# Fitting a minibinder to a STAS domain

The surface covered by this binder is largely helical, with nonpolar side chains bordered by polar and charged ones. It belongs to a STAS domain-containing protein from Rhodospirillales.

Target sequence: MEIKDNNGRLEVELPGIVDLIAAGELRDLMLDALAKDSAADLILRGQAVDRICTAAIQVILAGVPAFRTAARRLEIEDATHMLEASFRQLGLGEDFDNFLVIA

Starting design, 83 residues: SNISIFELLVLMEKSKDPEIKKLRKKVKKKLIDLLPEGFKSGEMDLEEDNDDPYDNSKFMKKVKKEILKDLGISESLIEYLEQ

A model of the two together, with the target as the first chain:
Amino acid sequence: MEIKDNNGRLEVELPGIVDLIAAGELRDLMLDALAKDSAADLILRGQAVDRICTAAIQVILAGVPAFRTAARRLEIEDATHMLEASFRQLGLGEDFDNFLVIA
Amino acid sequence: SNISIFELLVLMEKSKDPEIKKLRKKVKKKLIDLLPEGFKSGEMDLEEDNDDPYDNSKFMKKVKKEILKDLGISESLIEYLEQ
């Protein structure tokens, strides 16, 4: 998993299984992105996600205010139904709706 | 009660009481605002991928305790919501 610069947008492709290892990688990528002297938003591309663990959801939730403090956004594009359902299972359905990019 | 903060959010979401709905928004805001602390400190619990969707890690227990204290949410309120 890696950050790709797509025309001034930083993007990360989430894997099909976002497990504990992937959660740690995502956290490290977010911290690296925040450490750079950049104003770019971070986009998590969710089209491949079949399953996500709670630790990874915690990382995503922590990223929201962390990026906001840097005057940047953390957003999710192309989320699967399974990704959305995992947030709703934790009572975070409204927060998930607010994270989605409205093109 | 030993429920996770996420279980509490789910219980509050099911309530029809408008005061509980208001309180839930405050709980959620505090949760989101406190998570970056664990992110930066390395305390965020990434130890175990398990089948419990409401994983109640040491870090998340600390976050829950602070939120309940700050918002004055008692164990009796939690017990009420569990009914």

Every structure here, like every gain, loss or tie, is computed rather than measured. Each trial mutates the reference, meaning the best design so far, and is compared with it.

## Trial 1: Y54F

Y54F leaves predicted binding essentially unchanged. Binder Tyr54, in a loop, hydrogen-bonds to the backbone of target Gln89 and rests against target Leu90. Phenylalanine lacks the hydroxyl and keeps only the packing, suggesting that the bond contributes little. The starting design remains the reference.

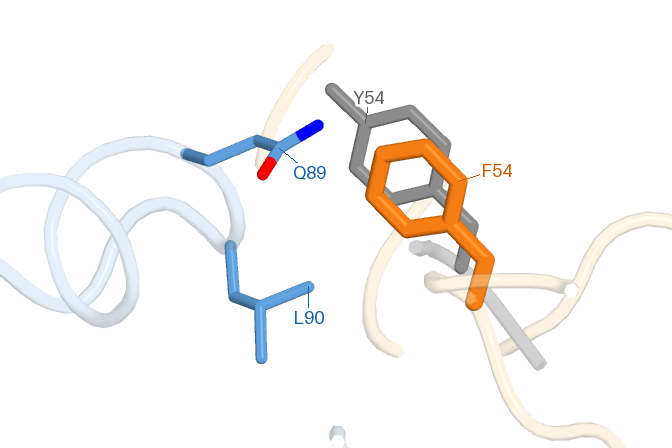
Y54F beside target Gln89 and Leu90, with the old side chain gray, the new one orange and target residues blue. In every panel, a dashed line is a polar contact in that particular model; the description keeps to bonds found in a majority of the models.

## Trial 2: V10A + L35R

V10A + L35R ranks worse and is discarded. In the reference, Val10 of helix 1 meets target Leu90, and Leu35 of helix 2 lies on target Leu61 and Ala62. The variant cannot be placed reliably. Shortening one nonpolar side chain or putting a charge against a nonpolar patch could each be responsible.

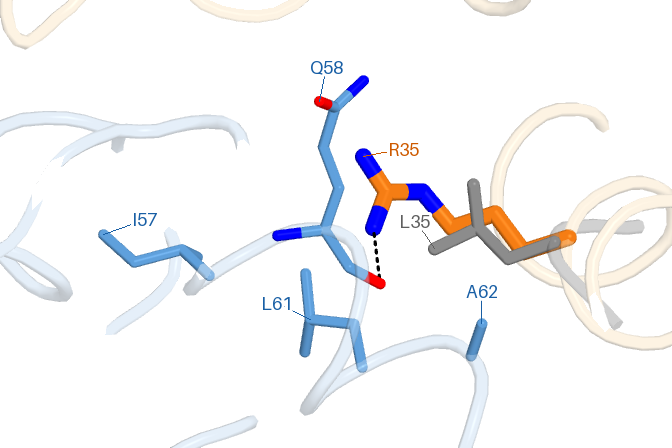
L35R with target Ile57, Gln58, Leu61 and Ala62.

## Trial 3: L9V + L46P

With L9V + L46P, predicted binding stays about level, and neither mutation is kept. In binder helix 1, Leu9 grazes target Leu90 and Leu92, whereas valine packs against target Gly91. In the binder's loop, Leu46 covers target Ala23, Arg27, Ala55 and Val59, while proline only skims that region. Binder Arg24 also trades its hydrogen bond to target Gly91 for a salt bridge with Glu94. Gains and losses may cancel.

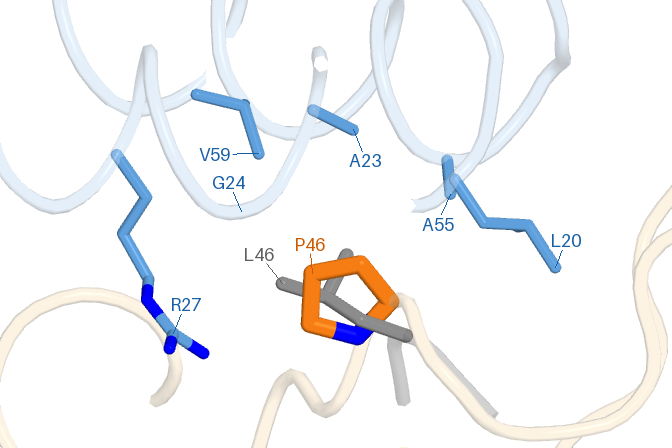
L46P with target Leu20, Ala23, Gly24, Arg27, Ala55 and Val59.

## Trial 4: E13K + P53V

E13K + P53V comes out behind in the prediction and is dropped. Binder Glu13, in helix 1, lightly touches target Gly91. Pro53, in the binder's loop, makes a backbone hydrogen bond to target Thr54 and leans on Gln89. With no dependable model of the new complex, the charge reversal cannot be separated from the loss of a rigid proline.

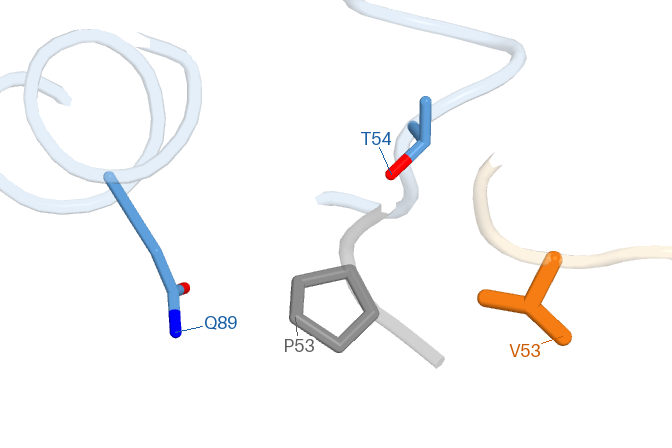
P53V overlaid on the reference pose, with target Thr54 and Gln89.

## Trial 5: D45L + P53V

D45L + P53V ranks about equally with the reference, which stands. Binder loop residue Asp45 has no lasting target contact, but leucine reaches target Arg27 and Val59. Binder Val53 loses the proline's contacts. Either the new packing compensates, or P53V costs little and E13K explains the previous result.

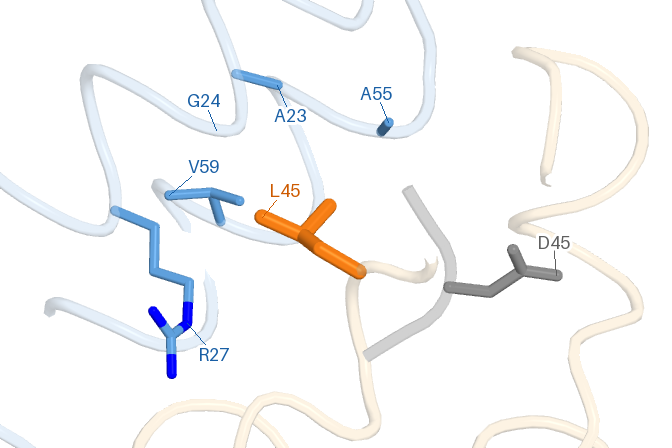
D45L with target Ala23, Gly24, Arg27, Ala55 and Val59.

## Trial 6: E48Y + D52N

Predicted binding hardly moves with E48Y + D52N, so the reference is retained. Both positions lie in the binder's loop. Tyr48 lays its ring against target Leu20, which glutamate only brushed, while Asn52 gives up a faint contact with target Thr54. The added packing brings no net benefit.

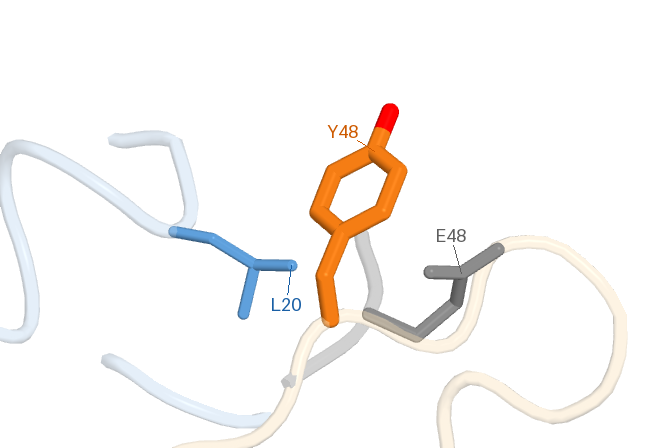
E48Y beside target Leu20.

## Trial 7: E19K

E19K is neutral in the prediction and is not adopted. Neither glutamate nor lysine at this site in binder helix 2 steadily contacts the target, which probably explains why reversing the charge matters so little.

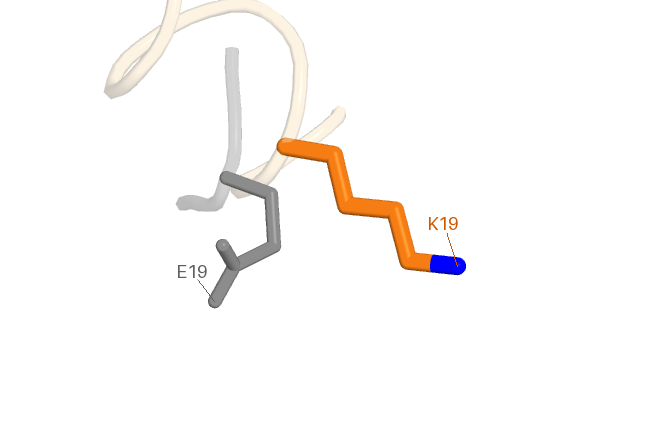
E19K, with no target residue near enough to draw.

## Trial 8: S74D

S74D leaves the ranking much the same, and the reference stays. This binder loop position makes no sustained target contact before or after, so the added carboxylate apparently finds no partner there.

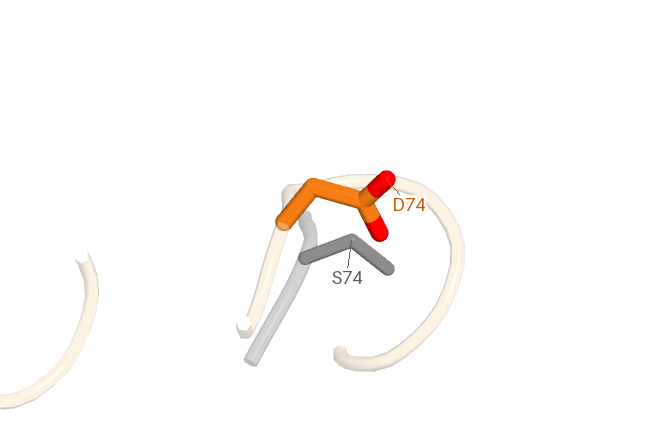
S74D, with no target residue within drawing range.

## Trial 9: R24F + L68M

R24F + L68M improves predicted binding and becomes the reference. In binder helix 2, Arg24 hydrogen-bonds to the backbone of target Gly91, which phenylalanine merely grazes. Position 68, in binder helix 3, has no steady target contact with either side chain. The contacts do not explain the gain, and neither mutation can be credited alone.

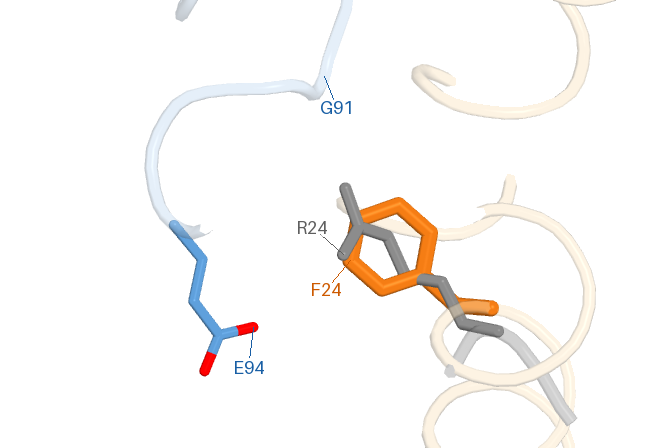
R24F with target Gly91 and Glu94.

## Trial 10: F39I + Y54F

F39I + Y54F ranks better, and both mutations are carried forward. Phe39, in binder helix 2, spreads across target Arg27, Met30, Leu31, Ala62 and Ala66. Isoleucine keeps Arg27 and Ala62 and picks up Val59, which binder Met44 releases. Binder position 54 touches target Leu90 with either ring. Since Y54F alone was neutral in the starting design, F39I is the likelier contributor, perhaps because a compact, branched side chain fits better between these target helices.

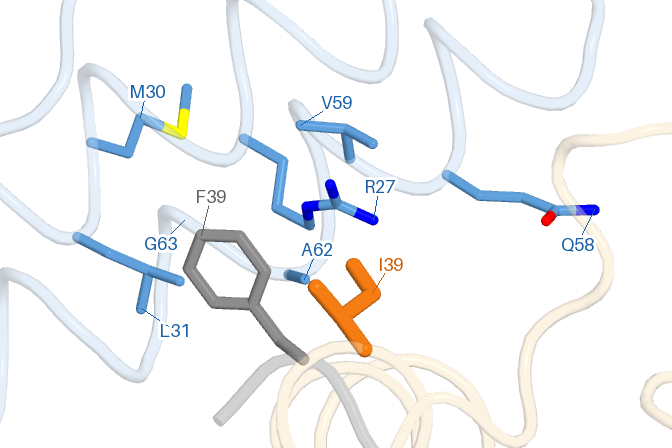
F39I with target Arg27, Met30, Leu31, Gln58, Val59, Ala62 and Gly63.

## Trial 11: E13K + L46K

E13K + L46K is predicted to destabilize the complex severely and is rejected. In the reference, Glu13 lies at the fringe of target Arg88 and Gly91, and Leu46 rests on target Arg27 and Ala55. No trustworthy pose emerges for the variant. Each lysine would sit near a target arginine, so repulsion is plausible at either site.

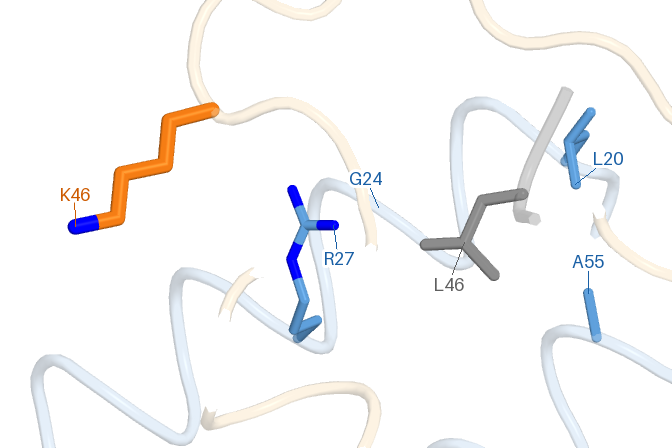
L46K overlaid on the reference pose, with target Leu20, Gly24, Arg27 and Ala55.

## Trial 12: I32V

I32V reduces predicted binding, so isoleucine stays. Both side chains reach from binder helix 2 to target Pro65, but valine is a carbon smaller, and binder Pro53 also loses its packing against target Gln89. The extra bulk may help seat the binder.

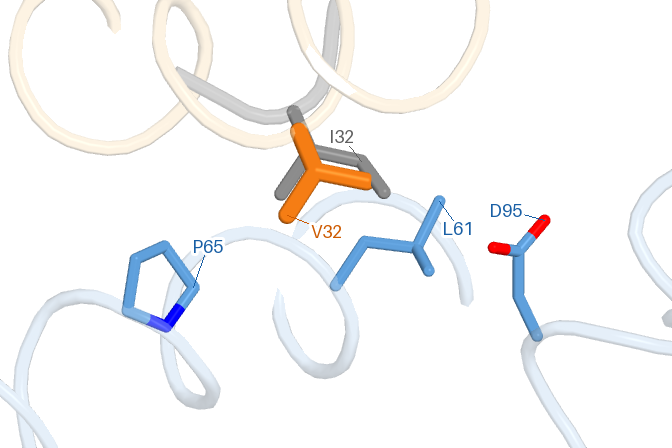
I32V with target Leu61, Pro65 and Asp95.

## Trial 13: V10A + L46P

V10A + L46P falls far behind in the prediction and is set aside. The mutations alter the binder side chains that meet target Leu90 and target Arg27 and Ala55, respectively, and the resulting pose is uncertain. L46P was tolerated alongside L9V, while both variants containing V10A rank worse. That casts suspicion on Ala10, although it is never tested alone.

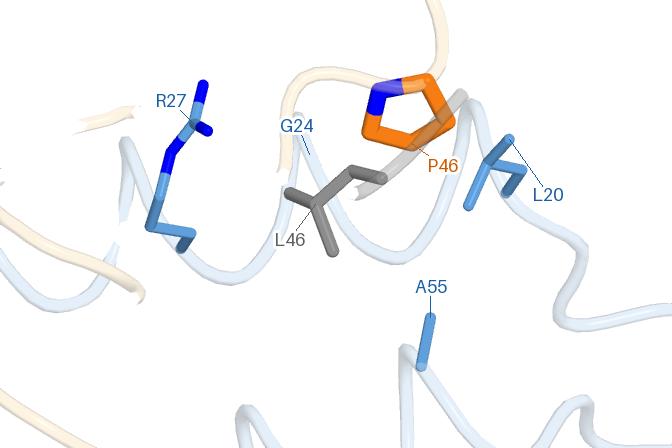
L46P overlaid on the reference pose, with target Leu20, Gly24, Arg27 and Ala55.

## Trial 14: P36A

P36A is predicted to stabilize the complex and gives the new reference. Both residues meet target Ala62 and Pro65, but alanine restores a backbone amide hydrogen within binder helix 2, which may let the helix settle more favorably. Elsewhere, binder Lys40, Leu46 and Glu48 gain packing against target Ala66, Ala23 and Leu20, respectively. Binder Ile39 and Met44 lose theirs against target Val59 and Gln58.

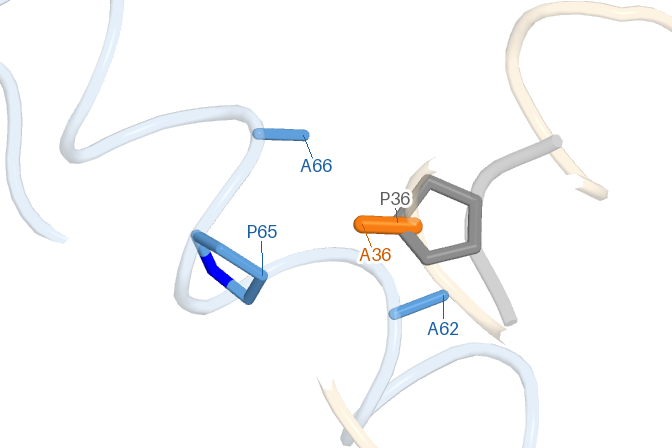
P36A with target Ala62, Pro65 and Ala66.

## Trial 15: K40L + M44R

K40L + M44R comes out ahead in the prediction and replaces the reference. In binder helix 2, Lys40 touches target Ala66, whereas leucine settles against the nonpolar Leu31 and Ala62. In the binder's loop, Met44 makes only glancing contacts, but arginine hydrogen-bonds to target Gln58. Both changes suit their surroundings, though their shares are unresolved.

The neighbors adjust too. Binder Ile39 gains target Gln58 and Val59, and binder Asp52 hydrogen-bonds to target Thr54 as Pro53 lets go. The recently gained contacts with target Ala23 and Leu20 disappear.

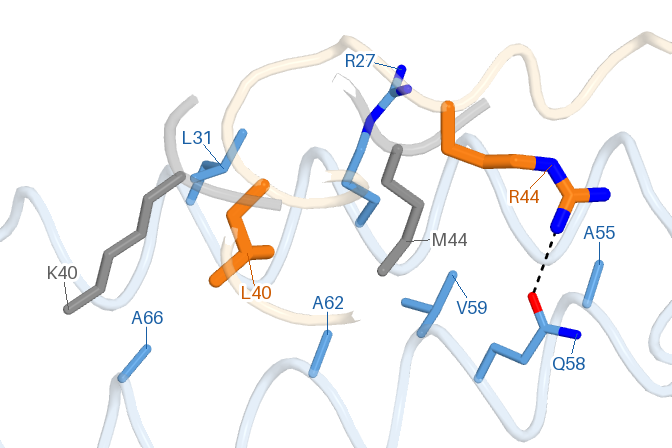
K40L + M44R with target Arg27, Leu31, Ala55, Gln58, Val59, Ala62 and Ala66.

## Trial 16: V10P

V10P leaves predicted binding about unchanged and is not kept. Proline in binder helix 1 preserves valine's contact with target Leu90 and adds Gly91. Its ring may supply nonpolar bulk that alanine lacks.

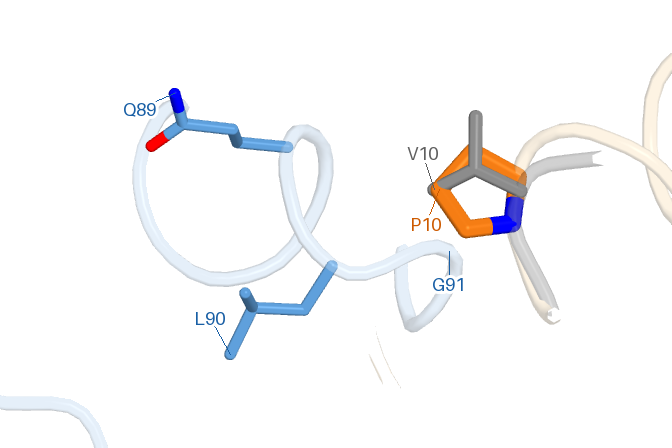
V10P with target Gln89, Leu90 and Gly91.

## What the target asks of a binder

The best design comes from trial 15 and carries R24F + P36A + F39I + K40L + M44R + Y54F + L68M. It ranks far better than the start, and its interface is predicted with confidence.

Final sequence: SNISIFELLVLMEKSKDPEIKKLFKKVKKKLIDLLAEGILSGERDLEEDNDDPFDNSKFMKKVKKEIMKDLGISESLIEYLEQ

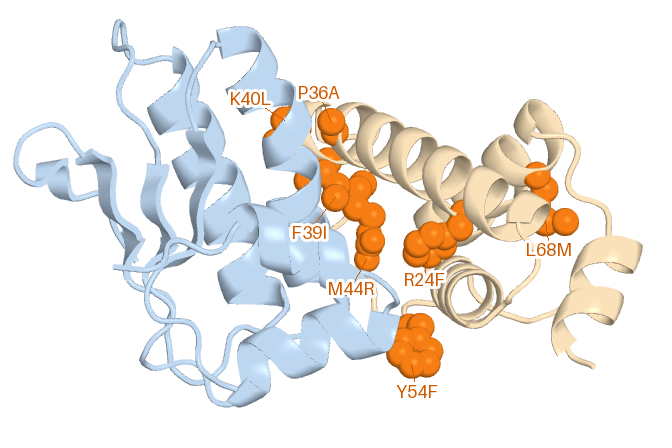
The final complex, with the target pale blue, the binder pale orange and side chains that differ from the start as orange spheres.

The predictions favor a nonpolar face on binder helix 2. Ile32, Leu35, Ala36, Ile39 and Leu40 together cover target Leu31, Val59, Leu61, Ala62 and Pro65, with Leu46 adjoining at Arg27. Size appears to matter: isoleucine is preferred to valine at 32 and probably to phenylalanine at 39, and alanine to proline at 36. Binder Phe6, Val10 and Phe54 form another nonpolar cluster around target Leu90.

Polar partners complete the modelled interface. Binder Lys28 pairs with target Glu94 and Asp95, binder Arg44 and Asp55 hydrogen-bond to target Gln58, and binder Asp52 bonds to target Thr54. Of these binder positions, 28 and 55 remain untested.

The predictions argue against shortening binder Ile32. On the weaker evidence of paired mutations, they also disfavor alanine at binder position 10 and positive charges at 13, 35 and 46.